Interviewer: A loop arginine, flanked by two acidic binder side chains, marks this site on HsaB, the reductase subunit of a flavin-dependent monooxygenase.

The target is: MSLSSTAIEPLRFREALGHYASGITVITTHLEDEPIGFTCQSFHSVSMSPPLVSFSVMSSSGSYPKIRQAGRFAVNILSDEQVRISKQFARRGTDKWHEVEWRESPLGNPIIAGSLHWLDCEIYAEHAAGDHLIVIGEVKALNLQEAAATQPLLYYKGQYRNIAEHCEA

The starting nanobody is: DVQLVESGGGLVQPGGSLRLSCVASGFTISSYYMGWVRQAPGKGLEWVSEISPSGSTDYADSVKGRFAISRDNAKNTLYLQMNRLKPEDTAVYYCARGEDELFEDFYAGQGTQVTVSS

Backbone model:
């Protein structure tokens, strides 16, 4: 009995995964007076004790080597008013920090103004997984900001989405 | 399966124009963020331009007003019109499809060389 040699087609795989809606984050660090950041969709919770979170990043990432060198990062959870921020931090080779207001976290990581919330992390572990690295961060500080009227930025089927508002006339 | 084939590069004098083409197969380009990135000699990749599924366009400051991105959905082809070319535009130009948000992770073709010199 022969096993099939048919592989999962990448486009079909991407399409299937696109049905899993997510928020959007910007992962940031500060290395030797240089702010570093990139847009990340792959954020997840991992553990309560210790408090761990994760993201994945391509092994070829331009940003992650600097984050690894710093050993720490912040997770900036984006609001629905921050599509510009999301796009700007996804664009390699540009001035990602142009007109971006930020302040330092307790660990010295950039916290982007207007973010819903943030998590301040130290790198806990890193695991190779195919063409990606899974990065685990231990949360050392966090803040739930007073942006109660602001809603999260969502991503679904390759497009930005907002939480729907139900109003009955 | 998925392929992106760039063409239209070449040698051109400063101030000249070129039109790059990218024929896509294995997917529908209007369903994705599509764009162009370039790599000058000895430099890293630089995002140049993108077009969203809805047709909204955006450009790097260094090319704004000189380059125009467009697509022909019937031919599944992406274009980059490059006008008033400068020696600084010399690079390999790659057609790119965004896998998540465009240009943090992307799938790209083999590229086409653009050389701007007298």
């Amino acid at each position: 009995m022969s096993l099939s040699s048919t592989a999962i087609e990448p486009l079909r795989f991407r399409e299937a995964l696109g049905h899993y809606a997510s928020g959007i984050t910007v992962i940031t660090t500060h290395l030797e007076d240089e702010p570093i950041g990139f847009t990340c969709q792959s954020f997840h919770s991992v553990s309560m004790s210790p408090p761990l979170v994760s993201f994945s990043v391509m092994s070829s990432s331009g940003s992650y080597p600097k984050i690894r060198q710093a050993g720490r990062f912040a997770v900036n959870i984006l609001s629905d008013e921050q599509v510009r921020i999301s796009k700007q931090f996804a664009r390699r080779g540009t001035d990602k920090w142009h007109e971006v207001e930020w302040r330092e976290s307790p660990l010295g990581n950039p916290i982007i103004a207007g973010s819903l919330h943030w998590l301040d992390c130290e790198i806990y572990a890193e695991h190779a997984a195919g063409d990606h690295l899974i990065v685990i961060g231990e949360v050392k500080a966090l803040n739930l900001q007073e942006a109660a009227a602001t809603q999260p930025l969502l991503y679904y089927k390759g497009q930005y989405r907002n939480i729907a508002e139900h109003c009955e006339a | 399966d998925v392929q992106l084939v760039e063409s239209g590069g070449g040698l051109v004098q400063p101030g000249g124009s070129l039109r790059l083409s990218c024929v896509a197969s294995g997917f529908t380009i209007s369903s994705y963020y599509m764009g162009w990135v370039r790599q000058a000699p000895g430099k890293g990749l630089e995002w140049v331009s993108e077009i969203s599924p809805s047709g909204s366009t955006d450009y790097a400051d260094s090319v704004k007003g000189r380059f125009a991105i467009s697509r022909d959905n019937a031919k599944n082809t992406l274009y980059l019109q490059m006008n008033r070319l400068k020696p600084e535009d010399t690079a390999v130009y790659y057609c790119a499809r965004g896998e998540d948000e465009l240009f943090e992770d992307f799938y790209a073709g083999q590229g086409t060389q653009v050389t701007v010199s007298s």

How should we read the comparisons?

Designer: Both the complexes and the binding outcomes are computed, not measured. Each variant changes the parent, the best binder so far. Numbering is sequential along each chain, with no antibody scheme.

Interviewer: Should Glu101→Met bind worse than the starting design?

Designer: No, it is predicted to bind better. Glutamate hydrogen-bonds to target Tyr160. Methionine gives up that bond but rests against target Thr39, Tyr155 and Tyr160, which may repay the loss. This becomes the parent.

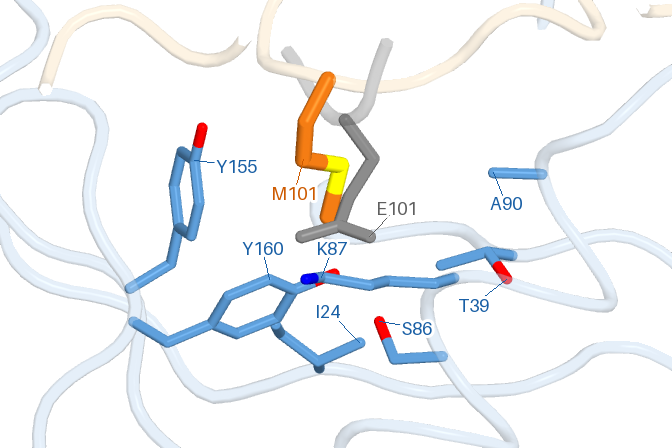
Glu101→Met, with the old side chain gray, the new one orange, and target residues including Thr39, Tyr155 and Tyr160 blue. Each close-up shows one of several predicted models, with close polar atoms joined by dashes; the text counts only contacts that most of the models share.

Interviewer: Predict how Met101→Pro affects engagement.

Designer: Probably no change. Proline keeps target Thr39 but leaves both tyrosines, while binder Asp1 nears the like-charged target Glu9. The contacts don't explain why this is tolerated. Methionine stays.

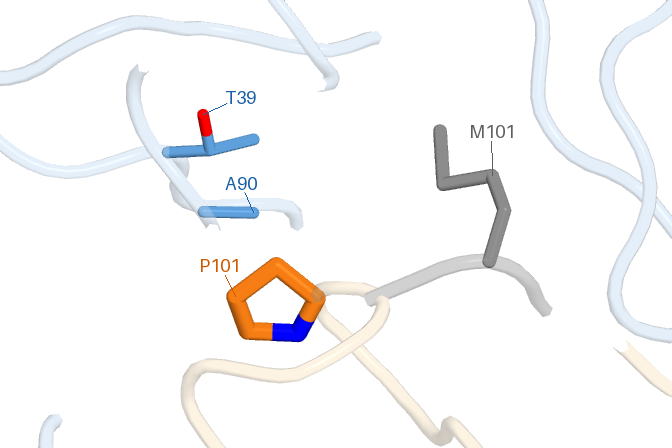
Met101→Pro near target Thr39 and Ala90, with the parent laid onto the new pose.

Interviewer: How does Leu102→Ser compare with the parent?

Designer: It is expected to outperform it. Leucine lies against target Thr39 and Ala90, whereas serine only grazes Ala90. The smaller residue may let its neighbours settle: binder Asp100 now meets target Tyr155, and binder Glu104 gains a backbone hydrogen bond to target Arg92. Serine is kept.

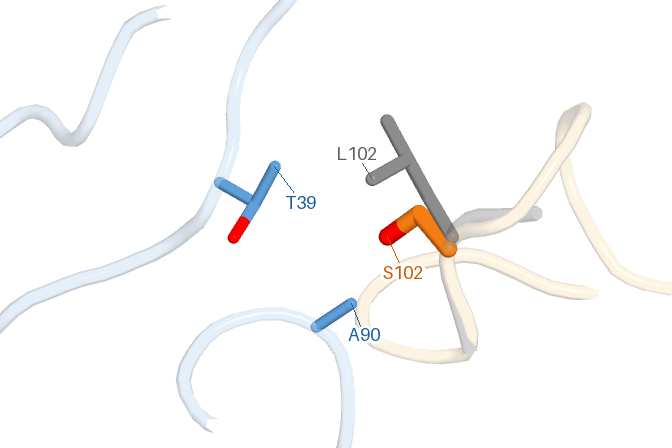
Leu102→Ser beside target Thr39 and Ala90.

Interviewer: Would Ser31→Phe/Met101→Tyr/Glu104→Ser bind weaker or stronger?

Designer: Far weaker, by prediction. In the parent, Ser31 has no steady partner, Met101 sits against target Ile24, Tyr155 and Tyr160, and Glu104 hydrogen-bonds to target Ser63 and forms a salt bridge with target Lys96. The variant has no reliable placement, and no single change can be blamed. All are dropped.

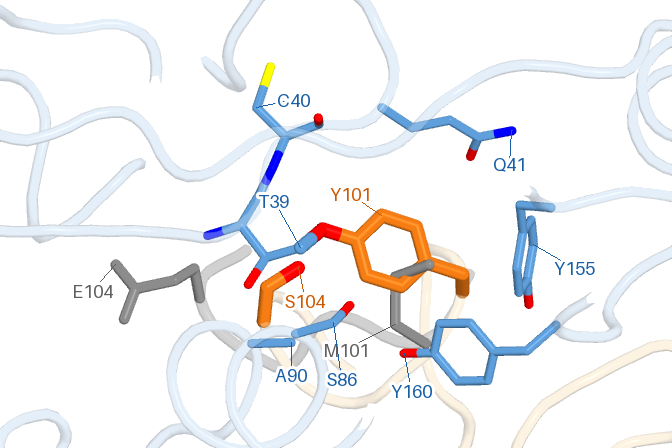
Met101→Tyr/Glu104→Ser among target residues including Thr39, Ala90, Tyr155 and Tyr160.

Interviewer: What does Pro53→Leu do to the interaction?

Designer: It tightens the modelled interaction. Proline makes no lasting contact, while leucine reaches target Gly158, a loop residue whose lack of a side chain plausibly allows close approach. Leucine carries forward.

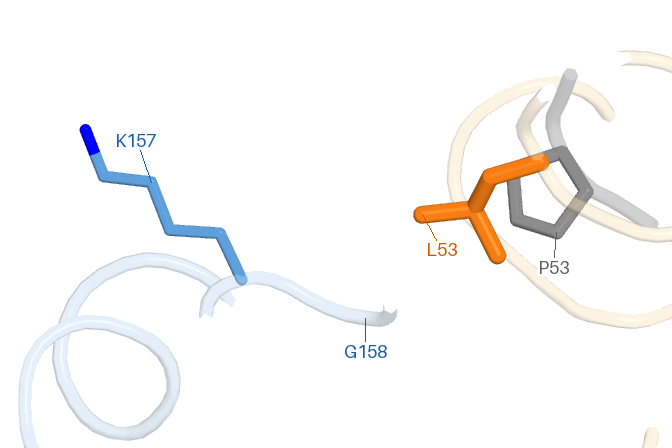
Pro53→Leu beside target Lys157 and Gly158.

Interviewer: Should Glu104→Met bind worse than the parent?

Designer: Yes, it is predicted to be far worse. Glutamate lies against target Phe38, hydrogen-bonds to target Ser63 and pairs with target Lys96, with backbone bonds to target Ala90 and Arg92. Methionine has similar length but no carboxylate, and no dependable pose emerges, suggesting that this pocket needs the polar, charged group. Glutamate stays.

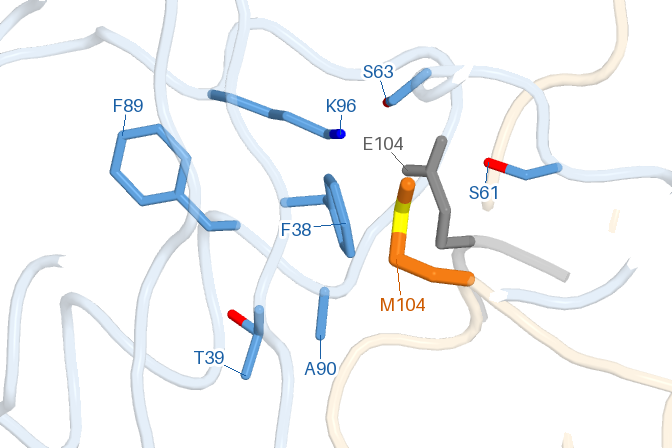
Glu104→Met laid onto the parent's pose, near target Phe38, Ser63 and Lys96.

Interviewer: And should Glu50→Tyr bind worse?

Designer: Yes, much worse binding is expected. Glutamate forms a salt bridge with target Arg91, the loop arginine you mention. Tyrosine is neutral and bulkier, and either property could explain why the binder's position becomes uncertain. The parent stands.

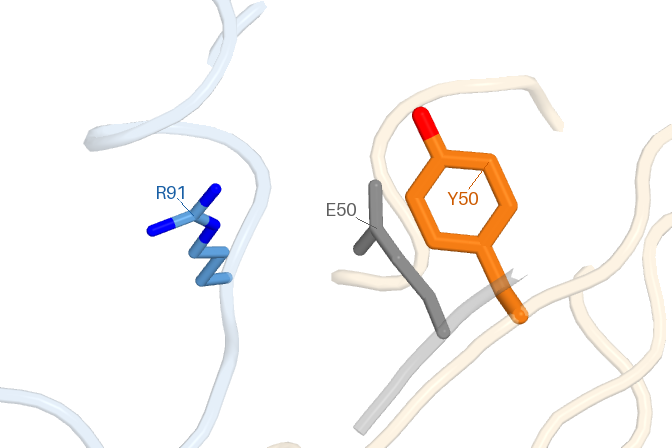
Glu50→Tyr beside target Arg91.

Interviewer: What follows for engagement from Met101→Leu/Glu104→Lys/Asp105→Leu?

Designer: Far weaker engagement is predicted. The parent's Asp105 touches target Met58 and bonds to the backbone of target Ser61. The variant removes that acid, reshapes binder position 101 and reverses the charge facing target Lys96. Repulsion is plausible, but there is no trustworthy pose and the effects cannot be separated. None is kept.

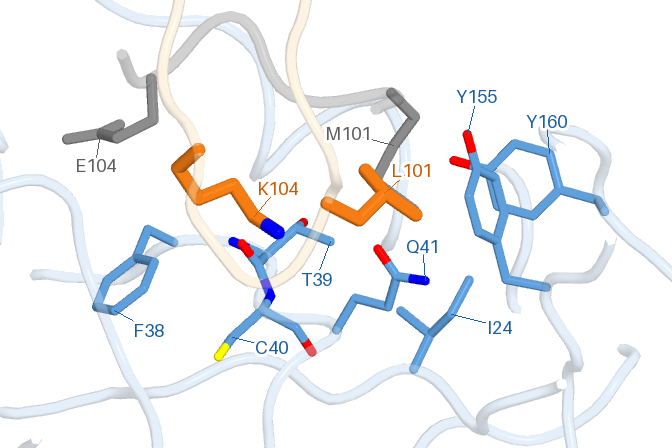
Met101→Leu/Glu104→Lys laid onto the parent's pose, near target Ile24, Phe38, Tyr155 and Tyr160.

Interviewer: Evaluate Thr28→Leu against the parent.

Designer: It probably matches it. Threonine brushes Leu11 in a target helix, and leucine makes fuller hydrophobic contact there, without a clear predicted gain. The parent is unchanged.

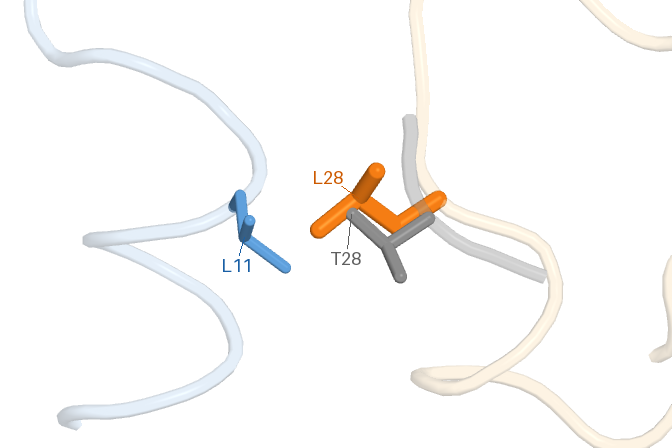
Thr28→Leu beside target Leu11.

Interviewer: After Leu53→Pro/Met101→Phe/Ser102→Tyr, does the binder attach better?

Designer: No, it is predicted to attach far less well. The pose shifts: proline meets target Gln159 instead of Gly158, phenylalanine loses methionine's contacts and only skims target Ala90, and tyrosine leans on that alanine. Binder Asp58 also loses its salt bridge to target Lys87. Adjacent rings may crowd the site, though no change is isolated. The parent stays.

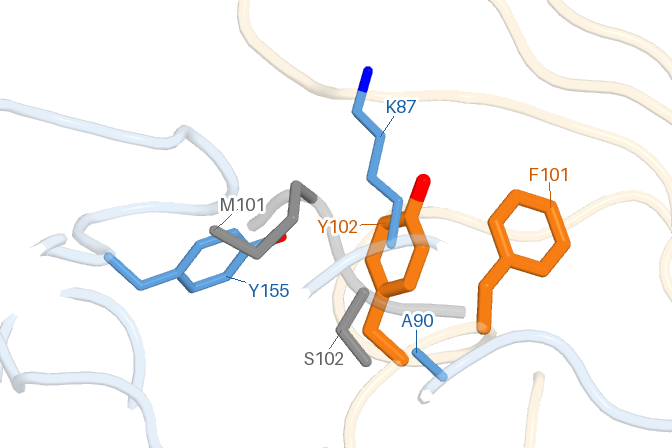
Met101→Phe/Ser102→Tyr near target Lys87, Ala90 and Tyr155, with the parent laid onto the new pose.

Interviewer: Would Gly26→Ile/Thr28→Leu/Tyr33→Trp bind weaker or stronger?

Designer: Stronger, the prediction says. Binder position 26 has no steady contact either way, and Leu28 again meets target Leu11. Tyrosine only grazes target Tyr155, Gly158 and Tyr160, whereas tryptophan hydrogen-bonds to Tyr155 and the Gly158 backbone and lies against Tyr160. That makes tryptophan the likeliest contributor, though it isn't tested alone. All three carry forward.

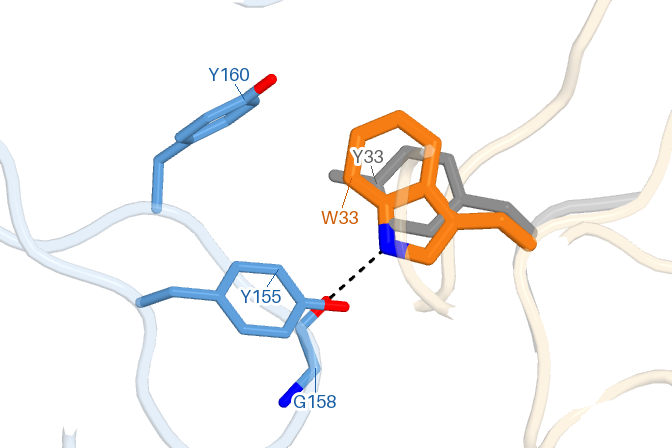
Tyr33→Trp beside target Tyr155, Gly158 and Tyr160.

Interviewer: Say what Glu50→Trp/Asp58→Glu/Glu99→Trp does to the interaction.

Designer: It greatly loosens the computed interaction. In the parent, Glu50 pairs with target Arg91, Asp58 with target Lys87 and Arg91, and Glu99 contacts target Met58 and His132. The variant cannot be placed with confidence. This echoes Glu50→Tyr, but the other changes may contribute. All are discarded.

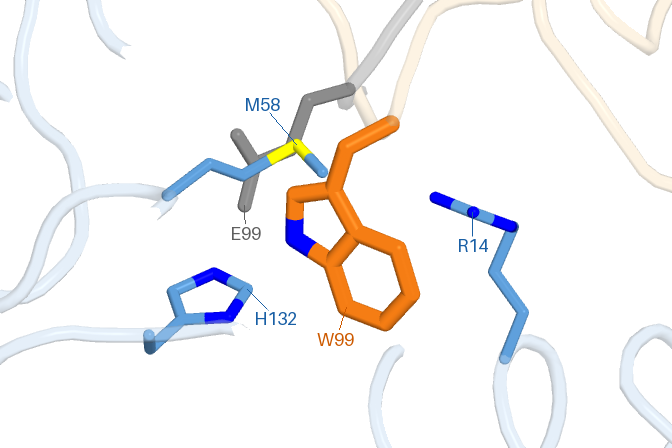
Glu99→Trp near target Arg14, Met58 and His132.

Interviewer: Should Asp100→Phe bind worse than the parent?

Designer: Yes, far worse in the prediction. Aspartate forms a salt bridge with target Arg14 and a hydrogen bond with target Tyr155. Phenylalanine can make neither and hardly reaches target Arg14 and Gln41. Binder Trp33 also loses its bond to target Gly158. The spot appears to suit a small acid, and aspartate stays.

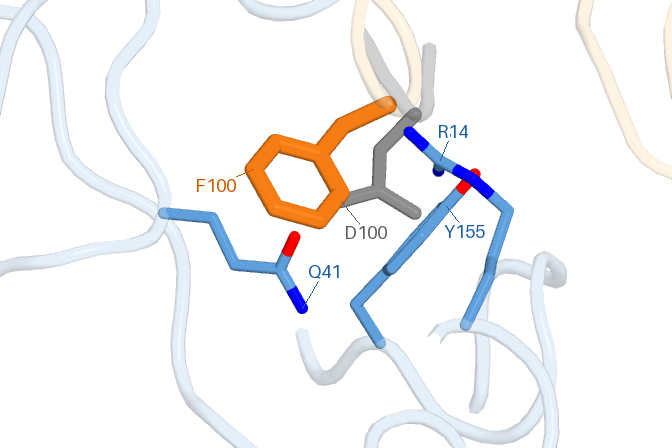
Asp100→Phe near target Arg14, Gln41 and Tyr155.

Interviewer: Predict the consequence of Glu99→Ile.

Designer: Engagement is expected to stay about the same. Isoleucine keeps the contact with target Met58 but loses the hydrogen bond to target His132, so that bond seems dispensable. The parent keeps glutamate.

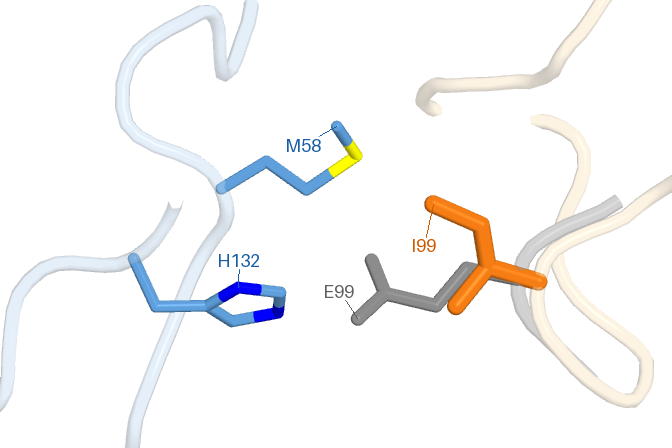
Glu99→Ile beside target Met58 and His132.

Interviewer: How does Met101→Ile measure up?

Designer: It is predicted to underperform by a wide margin. Isoleucine retains target Ile24 and Tyr155 but trades Tyr160 for Thr39, while binder Leu45 and Trp47 lose contacts with target Arg92. Hydrophobicity alone seems insufficient. Yet proline also loses target Tyr160 and is tolerated in an earlier parent, so shape and context may both matter. Methionine stays.

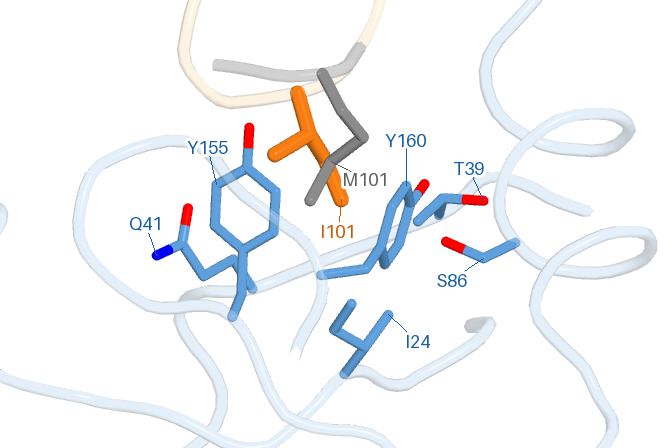
Met101→Ile among target residues including Ile24, Thr39, Tyr155 and Tyr160.

Interviewer: Which design is best overall?

Designer: The one carrying Gly26→Ile/Thr28→Leu/Tyr33→Trp/Pro53→Leu/Glu101→Met/Leu102→Ser. It has a confidently modelled interface and is predicted to bind far better than the start.

Its sequence is: DVQLVESGGGLVQPGGSLRLSCVASIFLISSYWMGWVRQAPGKGLEWVSEISLSGSTDYADSVKGRFAISRDNAKNTLYLQMNRLKPEDTAVYYCARGEDMSFEDFYAGQGTQVTVSS

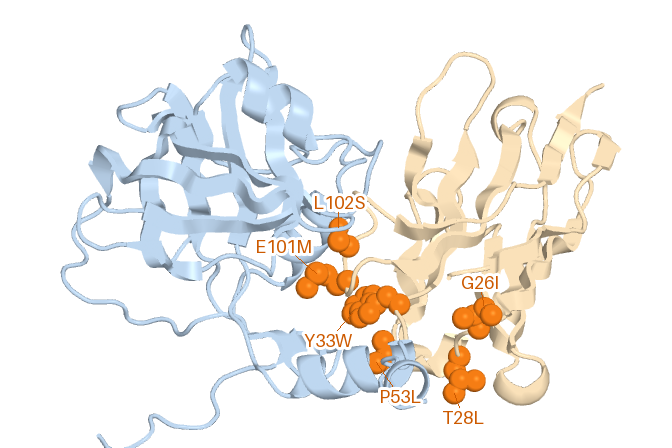
The final complex, with the target pale blue, the binder pale orange and side chains that differ from the start as orange spheres.

Interviewer: What does this target want from a binder?

Designer: The predictions favor acids facing its basic residues: binder Glu50 and Asp58 at target Arg91, binder Asp100 at target Arg14, and binder Glu104 at target Lys96. Around target Tyr155, Gly158 and Tyr160, they favor methionine at binder position 101, leucine at 53 and probably tryptophan at 33, with a small serine at 102. Binder positions 28 and 99 tolerate the aliphatic replacements tried. The predictions argue against replacing the acids at 50, 100 or 104 with aromatic or hydrophobic side chains, and against treating hydrophobic residues at 101 as interchangeable.